Engineer: The target is a DUF695 domain-containing protein from Gammaproteobacteria, possibly a single domain of it.

Its sequence is: MADNRGWTLAEHRADDGLSLMRLKRFERGFDFRAYPERLNLIWAYQDDRSIGTASPAELEAMQRFEDRVCERIESAGHSLLAIVFTEPDHREYVFHTRDVEAFVGVLNAMPQEATPYPIEIDRESDPNGEFYRSFAEAIGLR

The starting minibinder, 64 residues long, is: LPKDVSGMTDEELLEAYRRASHMQQHLVRRAARRLGPGASLLEVVEQALEDFLQFKETVRRIPQ

In silico complex, binder last:
Amino acid sequence: MADNRGWTLAEHRADDGLSLMRLKRFERGFDFRAYPERLNLIWAYQDDRSIGTASPAELEAMQRFEDRVCERIESAGHSLLAIVFTEPDHREYVFHTRDVEAFVGVLNAMPQEATPYPIEIDRESDPNGEFYRSFAEAIGLR
Amino acid sequence: LPKDVSGMTDEELLEAYRRASHMQQHLVRRAARRLGPGASLLEVVEQALEDFLQFKETVRRIPQ
């Protein structure tokens, strides 16, 4: 069961179905310039893709991945998770970091499972948090 | 992104992408992933514009 305290939930529709979003609620005065690089990490569902959602086993794997990454970046302080999109065929994690190499180090230090995590990462400079703010503003978070 | 991109060259589409909002850029990249490497840039951008309209029309918070 996911812990949604400190997060706002939202939905929207696209041609491939319903998209769900979890947006982190930041305290007043939070400054994205402390974490100027945005990393969009895509987990493409591998199991039973024809059903429009992740299998129970894959949901558990994603939860373990998310918990482990977030524990490590919270402890290290160089990165944070700002948005999670849950799509019919993939999940996308939006991180912000001050140190891309340190973040990648967290990923590389993760315990290896029986199969590699099915992830892709896109990197973009976003020192004003404009990606986060565009979604947050659309749902009334400011 | 312009509302109508029909007739634009790939160069014009890439320039429009660079100037687009971060949300629109995200939707373009999402459309590219979904349509796959065989889709033209025009097809990708047209899909993203449809997705953007649907986003604006349907986005809402889920009651806690």

What is the site like?

Analyst: It spans target strands, including the stretch from Thr8 to Ala14, a helix bearing Phe131 and Phe135, and loops carrying the acidic Asp15, Asp16 and Glu87. The binder meets it with its second and third helices and its tail. All structures and outcomes here are computed, and none has been measured.

Engineer: What does Q54L do in the third helix?

Analyst: Binder Gln54 rests against target Ala14 and hydrogen-bonds to Asp15. With the edit, the modelled interface improves, and this becomes the working design. Leu54 keeps the Ala14 contact, while binder Asp51 now bonds to the Asp15 backbone. A moderately sized nonpolar side chain probably suits the alanine's methyl group.

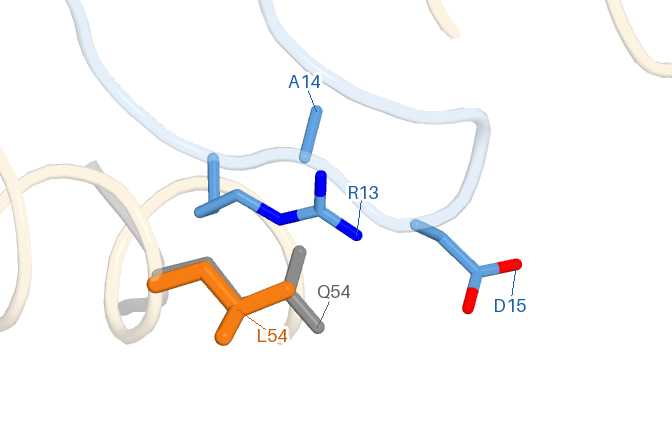
Q54L beside target Arg13, Ala14 and Asp15, with the old side chain gray, the new one orange and target residues blue. These views use one predicted model apiece and draw its polar contacts as dashes; the text follows the consensus of the predictions, so the two can differ.

Engineer: And replacing that leucine on target Ala14, with L54D?

Analyst: Predicted binding weakens sharply. The Ala14 contact disappears, and binder Asp54 and Asp51 both sit near target Asp15, suggesting charge repulsion.

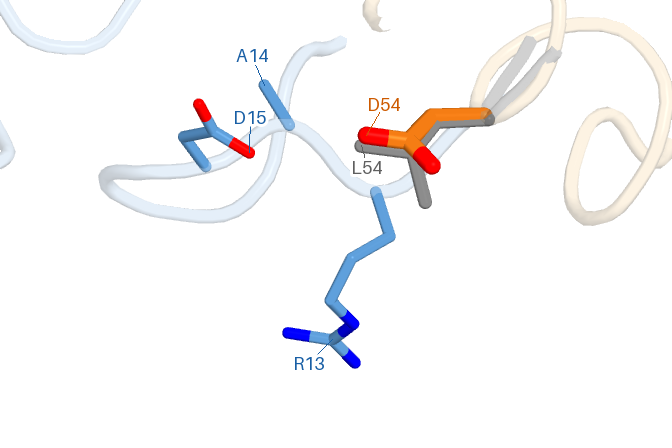
L54D near target Arg13, Ala14 and Asp15.

Engineer: What about R60M in the tail?

Analyst: Binder Arg60 meets target Glu11 through packing, a backbone hydrogen bond and a salt bridge. The modelled interface deteriorates. Methionine preserves all but the salt bridge, so the charge seems useful.

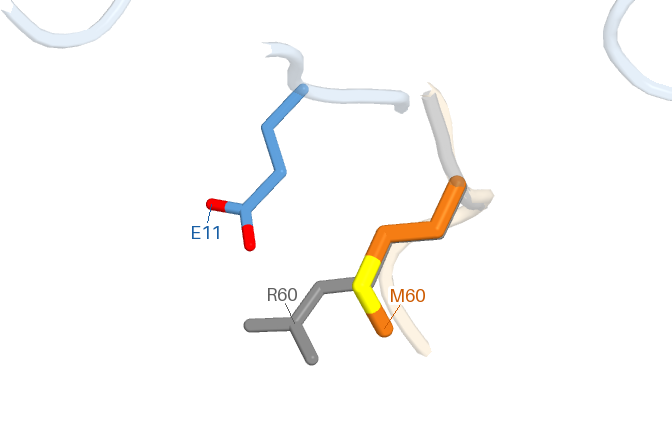
R60M beside target Glu11.

Engineer: How does F55T fare?

Analyst: Phe55, in the binder's third helix, nestles against target His12, Met21, Phe135 and Ala138. The edit is predicted to weaken binding greatly. Threonine touches and hydrogen-bonds to His12, which apparently cannot make up for leaving the hydrophobic patch.

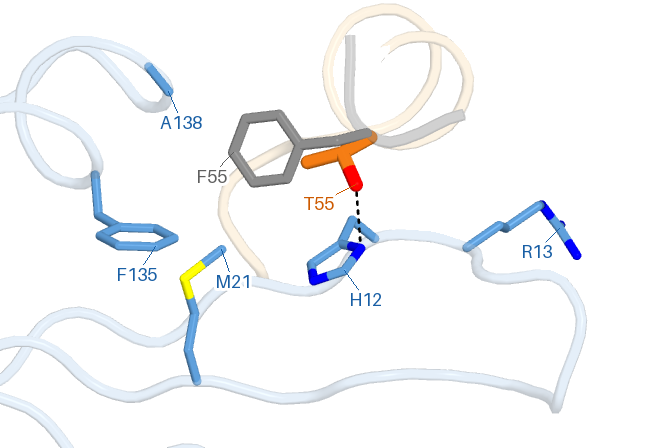
F55T among target His12, Met21, Phe135 and Ala138.

Engineer: Back at the leucine facing target Ala14, what does L54Y give?

Analyst: A poorer modelled interface. Tyrosine reaches both Ala14 and Asp15, but binder Gln47 loses its packing against Asp15, and Asp51 its hydrogen bond there. The ring may crowd these neighbours.

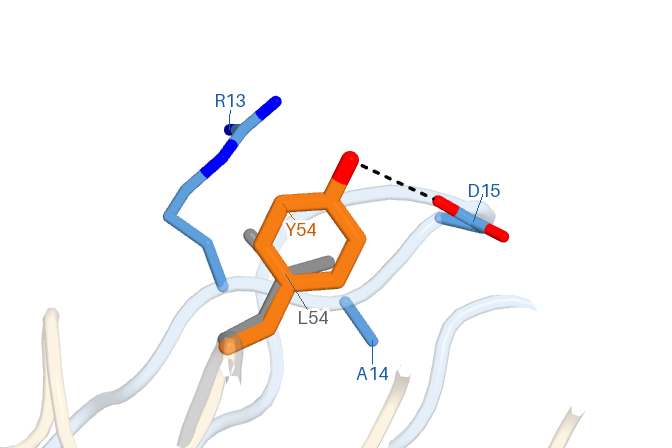
L54Y near target Arg13, Ala14 and Asp15.

Engineer: What happens with I62W?

Analyst: In the binder's tail, Ile62 pairs backbones with target Leu9 and lies along Leu9, Ala10 and Glu11. The modelled interface deteriorates severely, and the binder cannot be placed reliably. Tryptophan may be too bulky for this strand-like pairing.

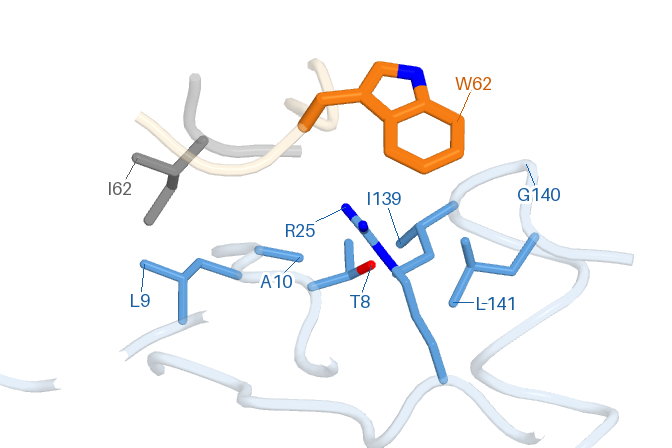
I62W laid onto the earlier design's pose, near target Thr8, Leu9 and Ala10.

Engineer: And T58L?

Analyst: Thr58 ends the binder's third helix, touching target Arg13 and hydrogen-bonding to its backbone. Expected binding falls steeply, with no dependable pose. Leucine lacks the hydroxyl and takes more room, and either could matter.

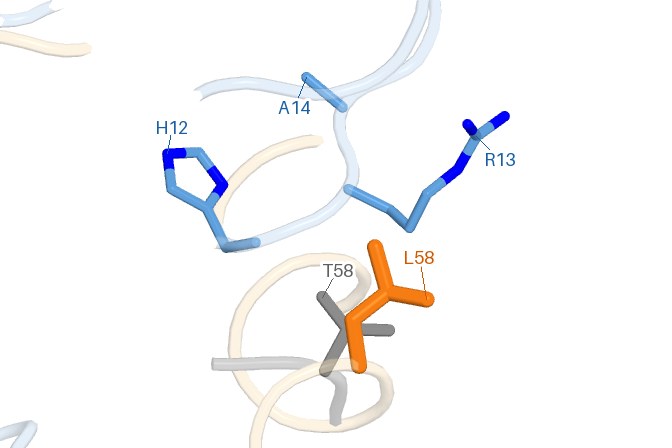
T58L laid onto the earlier design's pose, near target His12, Arg13 and Ala14.

Engineer: Next door, what does V59A do?

Analyst: Binder Val59 leans on target His12. The edit is predicted to weaken binding. Alanine only grazes target Glu11, His12, Ala138 and Ile139, so it probably leaves the space underfilled.

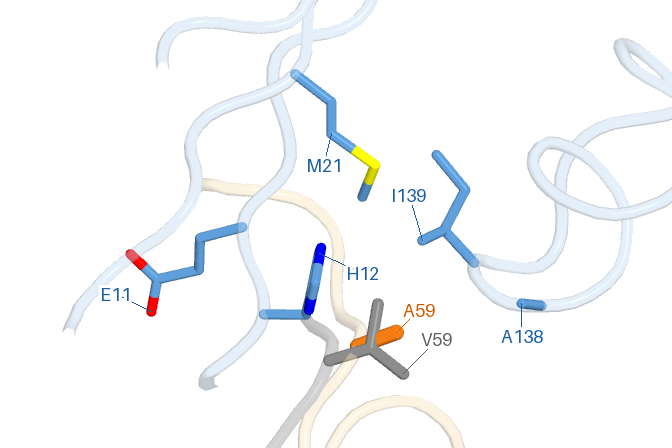
V59A among target Glu11, His12, Ala138 and Ile139.

Engineer: How does the R61W trial go?

Analyst: The binder's tail residue Arg61 lies against target Thr8 and Ile139. Here the modelled interface deteriorates. Tryptophan retains only Thr8, and binder Gln64 comes off target Leu9, suggesting that the rigid ring fits less well than a flexible chain.

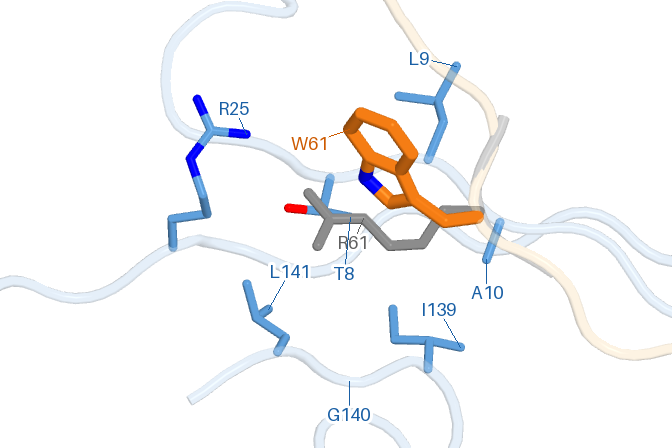
R61W near target Thr8, Leu9 and Ile139.

Engineer: What about R30M in the second helix?

Analyst: Binder Arg30 forms salt bridges with target Asp16 and Glu87. Predicted binding weakens. Methionine contacts target Ile42 instead, and binder His26 loses target Phe135. New hydrogen bonds elsewhere apparently do not repay the missing charge pairs.

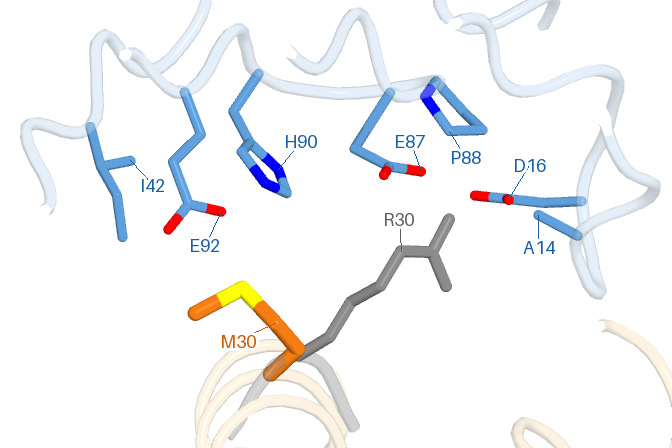
R30M among target Asp16, Ile42 and Glu87.

Engineer: And R34Y, a turn further along?

Analyst: Binder Arg34 makes salt bridges to target Asp15 and Asp16 and rests against the latter. The edit is predicted to strengthen binding and joins Q54L in the working design. Tyrosine keeps the Asp16 packing without either salt bridge, so the contacts don't explain the gain.

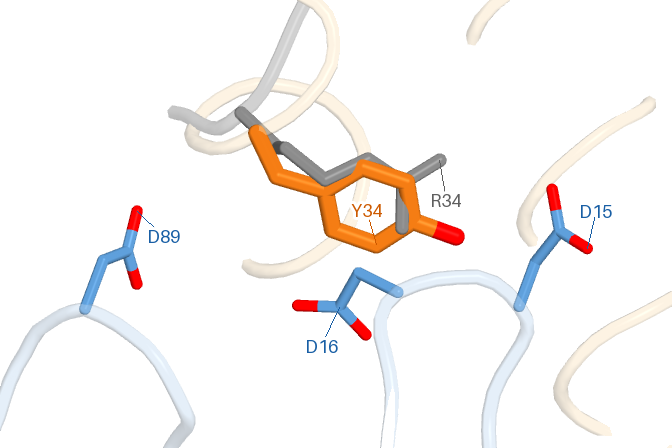
R34Y near target Asp15, Asp16 and Asp89.

Engineer: What does T58Y do where threonine bonds to target Arg13?

Analyst: The modelled interface becomes far worse, and no trustworthy pose emerges. Tyrosine has a hydroxyl, but presumably holds it too far out to replace threonine's.

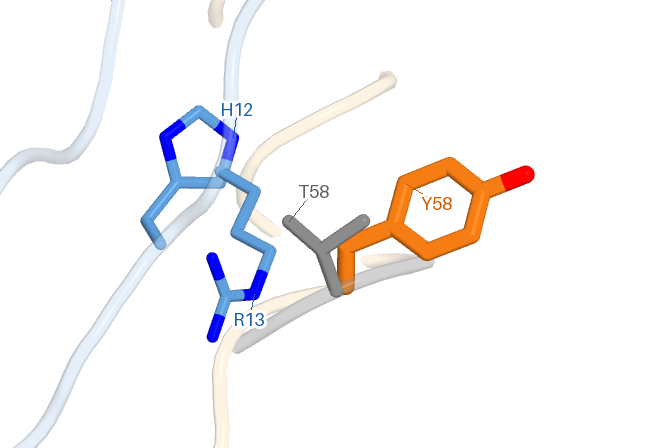
T58Y beside target His12 and Arg13.

Engineer: How about D51Q in the third helix?

Analyst: Binder Asp51 touches target Ala14 and hydrogen-bonds to the Asp15 backbone. A large loss of binding is predicted. Glutamine keeps Ala14 but loses that bond, and several second-helix contacts go too. The shorter side chain's geometry may matter more than removing a negative charge near Asp15.

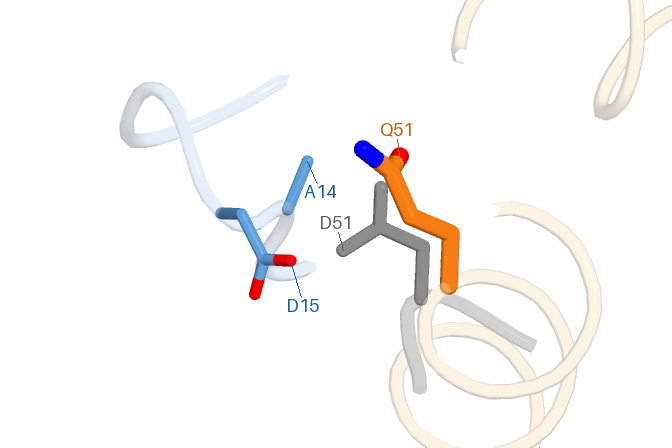
D51Q beside target Ala14 and Asp15.

Engineer: And T58H, again at the contact with target Arg13?

Analyst: The modelled interface deteriorates greatly, leaving the binder's placement uncertain. Histidine can form hydrogen bonds, but like leucine and tyrosine it is larger than threonine, which suggests a tight space.

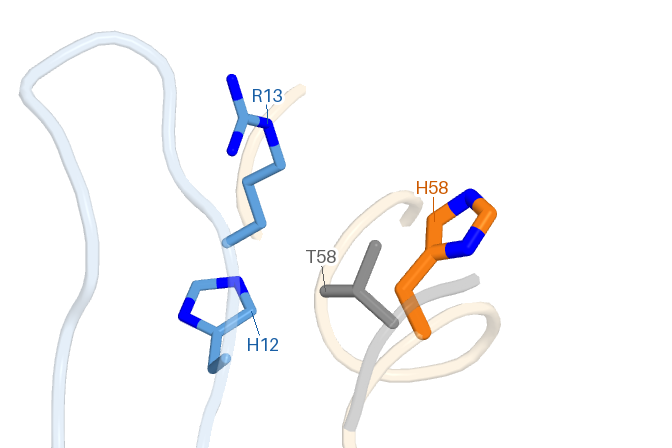
T58H beside target His12 and Arg13.

Engineer: What comes of M23Y?

Analyst: Met23, in the binder's second helix, sits against target Ser134 and Phe135. Binding is predicted to be much weaker. There is no reliable pose to inspect, but the ring may not fit against the target helix.

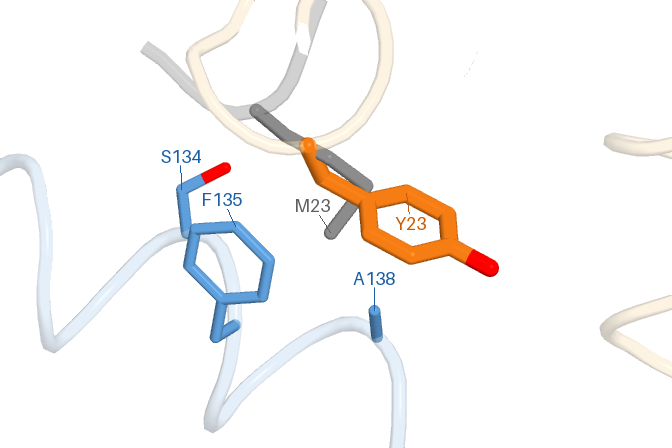
M23Y near target Ser134, Phe135 and Ala138.

Engineer: What does R61M do to the arginine's contacts with target Thr8 and Ile139?

Analyst: The modelled interface is essentially unchanged, so the working design keeps Arg61. Methionine holds both contacts and adds target Leu141, while binder Gln64 loses its hydrogen bond to target Trp7. A long, flexible chain seems more important here than charge.

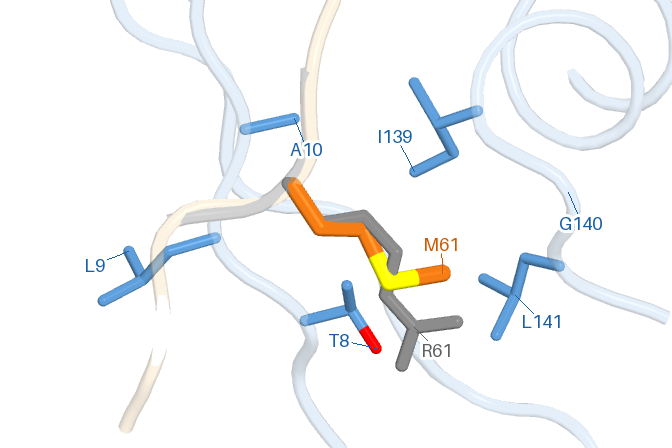
R61M among target Thr8, Ile139 and Leu141.

Engineer: And F55D, at the ring covering target His12, Met21, Phe135 and Ala138?

Analyst: Predicted binding drops drastically, with no convincing placement. Aspartate, like threonine, is probably too small, and it also brings charge to a largely hydrophobic surface.

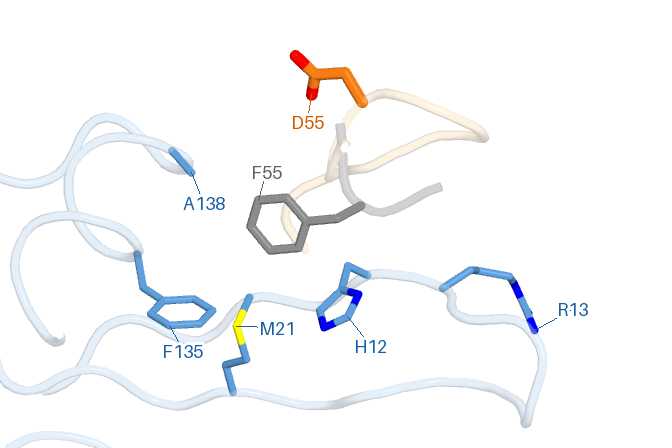
F55D laid onto the earlier design's pose, among target His12, Met21, Phe135 and Ala138.

Engineer: What about M23I, replacing the methionine against target Ser134 and Phe135?

Analyst: The modelled interface improves, and the working design takes the edit. Isoleucine touches the same residues, and binder His22 loses a hydrogen bond to target Glu130, so the contacts alone offer no explanation. A compact, less flexible side chain may simply sit more snugly.

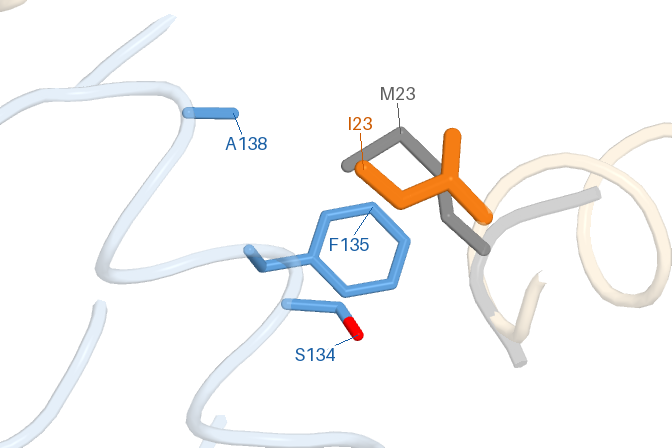
M23I near target Ser134, Phe135 and Ala138.

Engineer: Which design ranks highest overall?

Analyst: The one carrying M23I+R34Y+Q54L. Its interface is confidently predicted and ranks far above the starting one.

Its sequence is: LPKDVSGMTDEELLEAYRRASHIQQHLVRRAARYLGPGASLLEVVEQALEDFLLFKETVRRIPQ

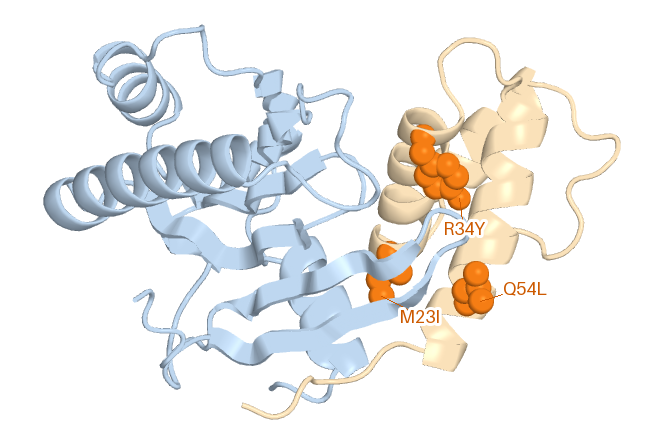
The whole final complex, with the target pale blue, the binder pale orange and the side chains of M23I+R34Y+Q54L as orange spheres.

Engineer: So what does this target want from a binder?

Analyst: The predictions favor covering the target's helix and the adjoining strands with the binder's aromatic Phe55 and aliphatic Ile23, alongside His22 and His26. Along the target strand, they favor a medium-sized nonpolar Leu54 on Ala14, a small hydrogen-bonding Thr58 at Arg13, and a tail that pairs backbones and packs through branched Val59 and Ile62. Binder position 61 accepts flexible arginine or methionine.

Positive charge is favored at particular places: binder Arg30 by target Asp16 and Glu87, and binder Arg60 by target Glu11, whereas position 34 does better with tyrosine. Binder Asp51 is worth keeping, probably for its bond to the Asp15 backbone.

The predictions argue against aspartate at binder positions 54 and 55, smaller side chains at 55 and 59, larger ones at 58, and bulky rings at 23, 54, 61 and 62.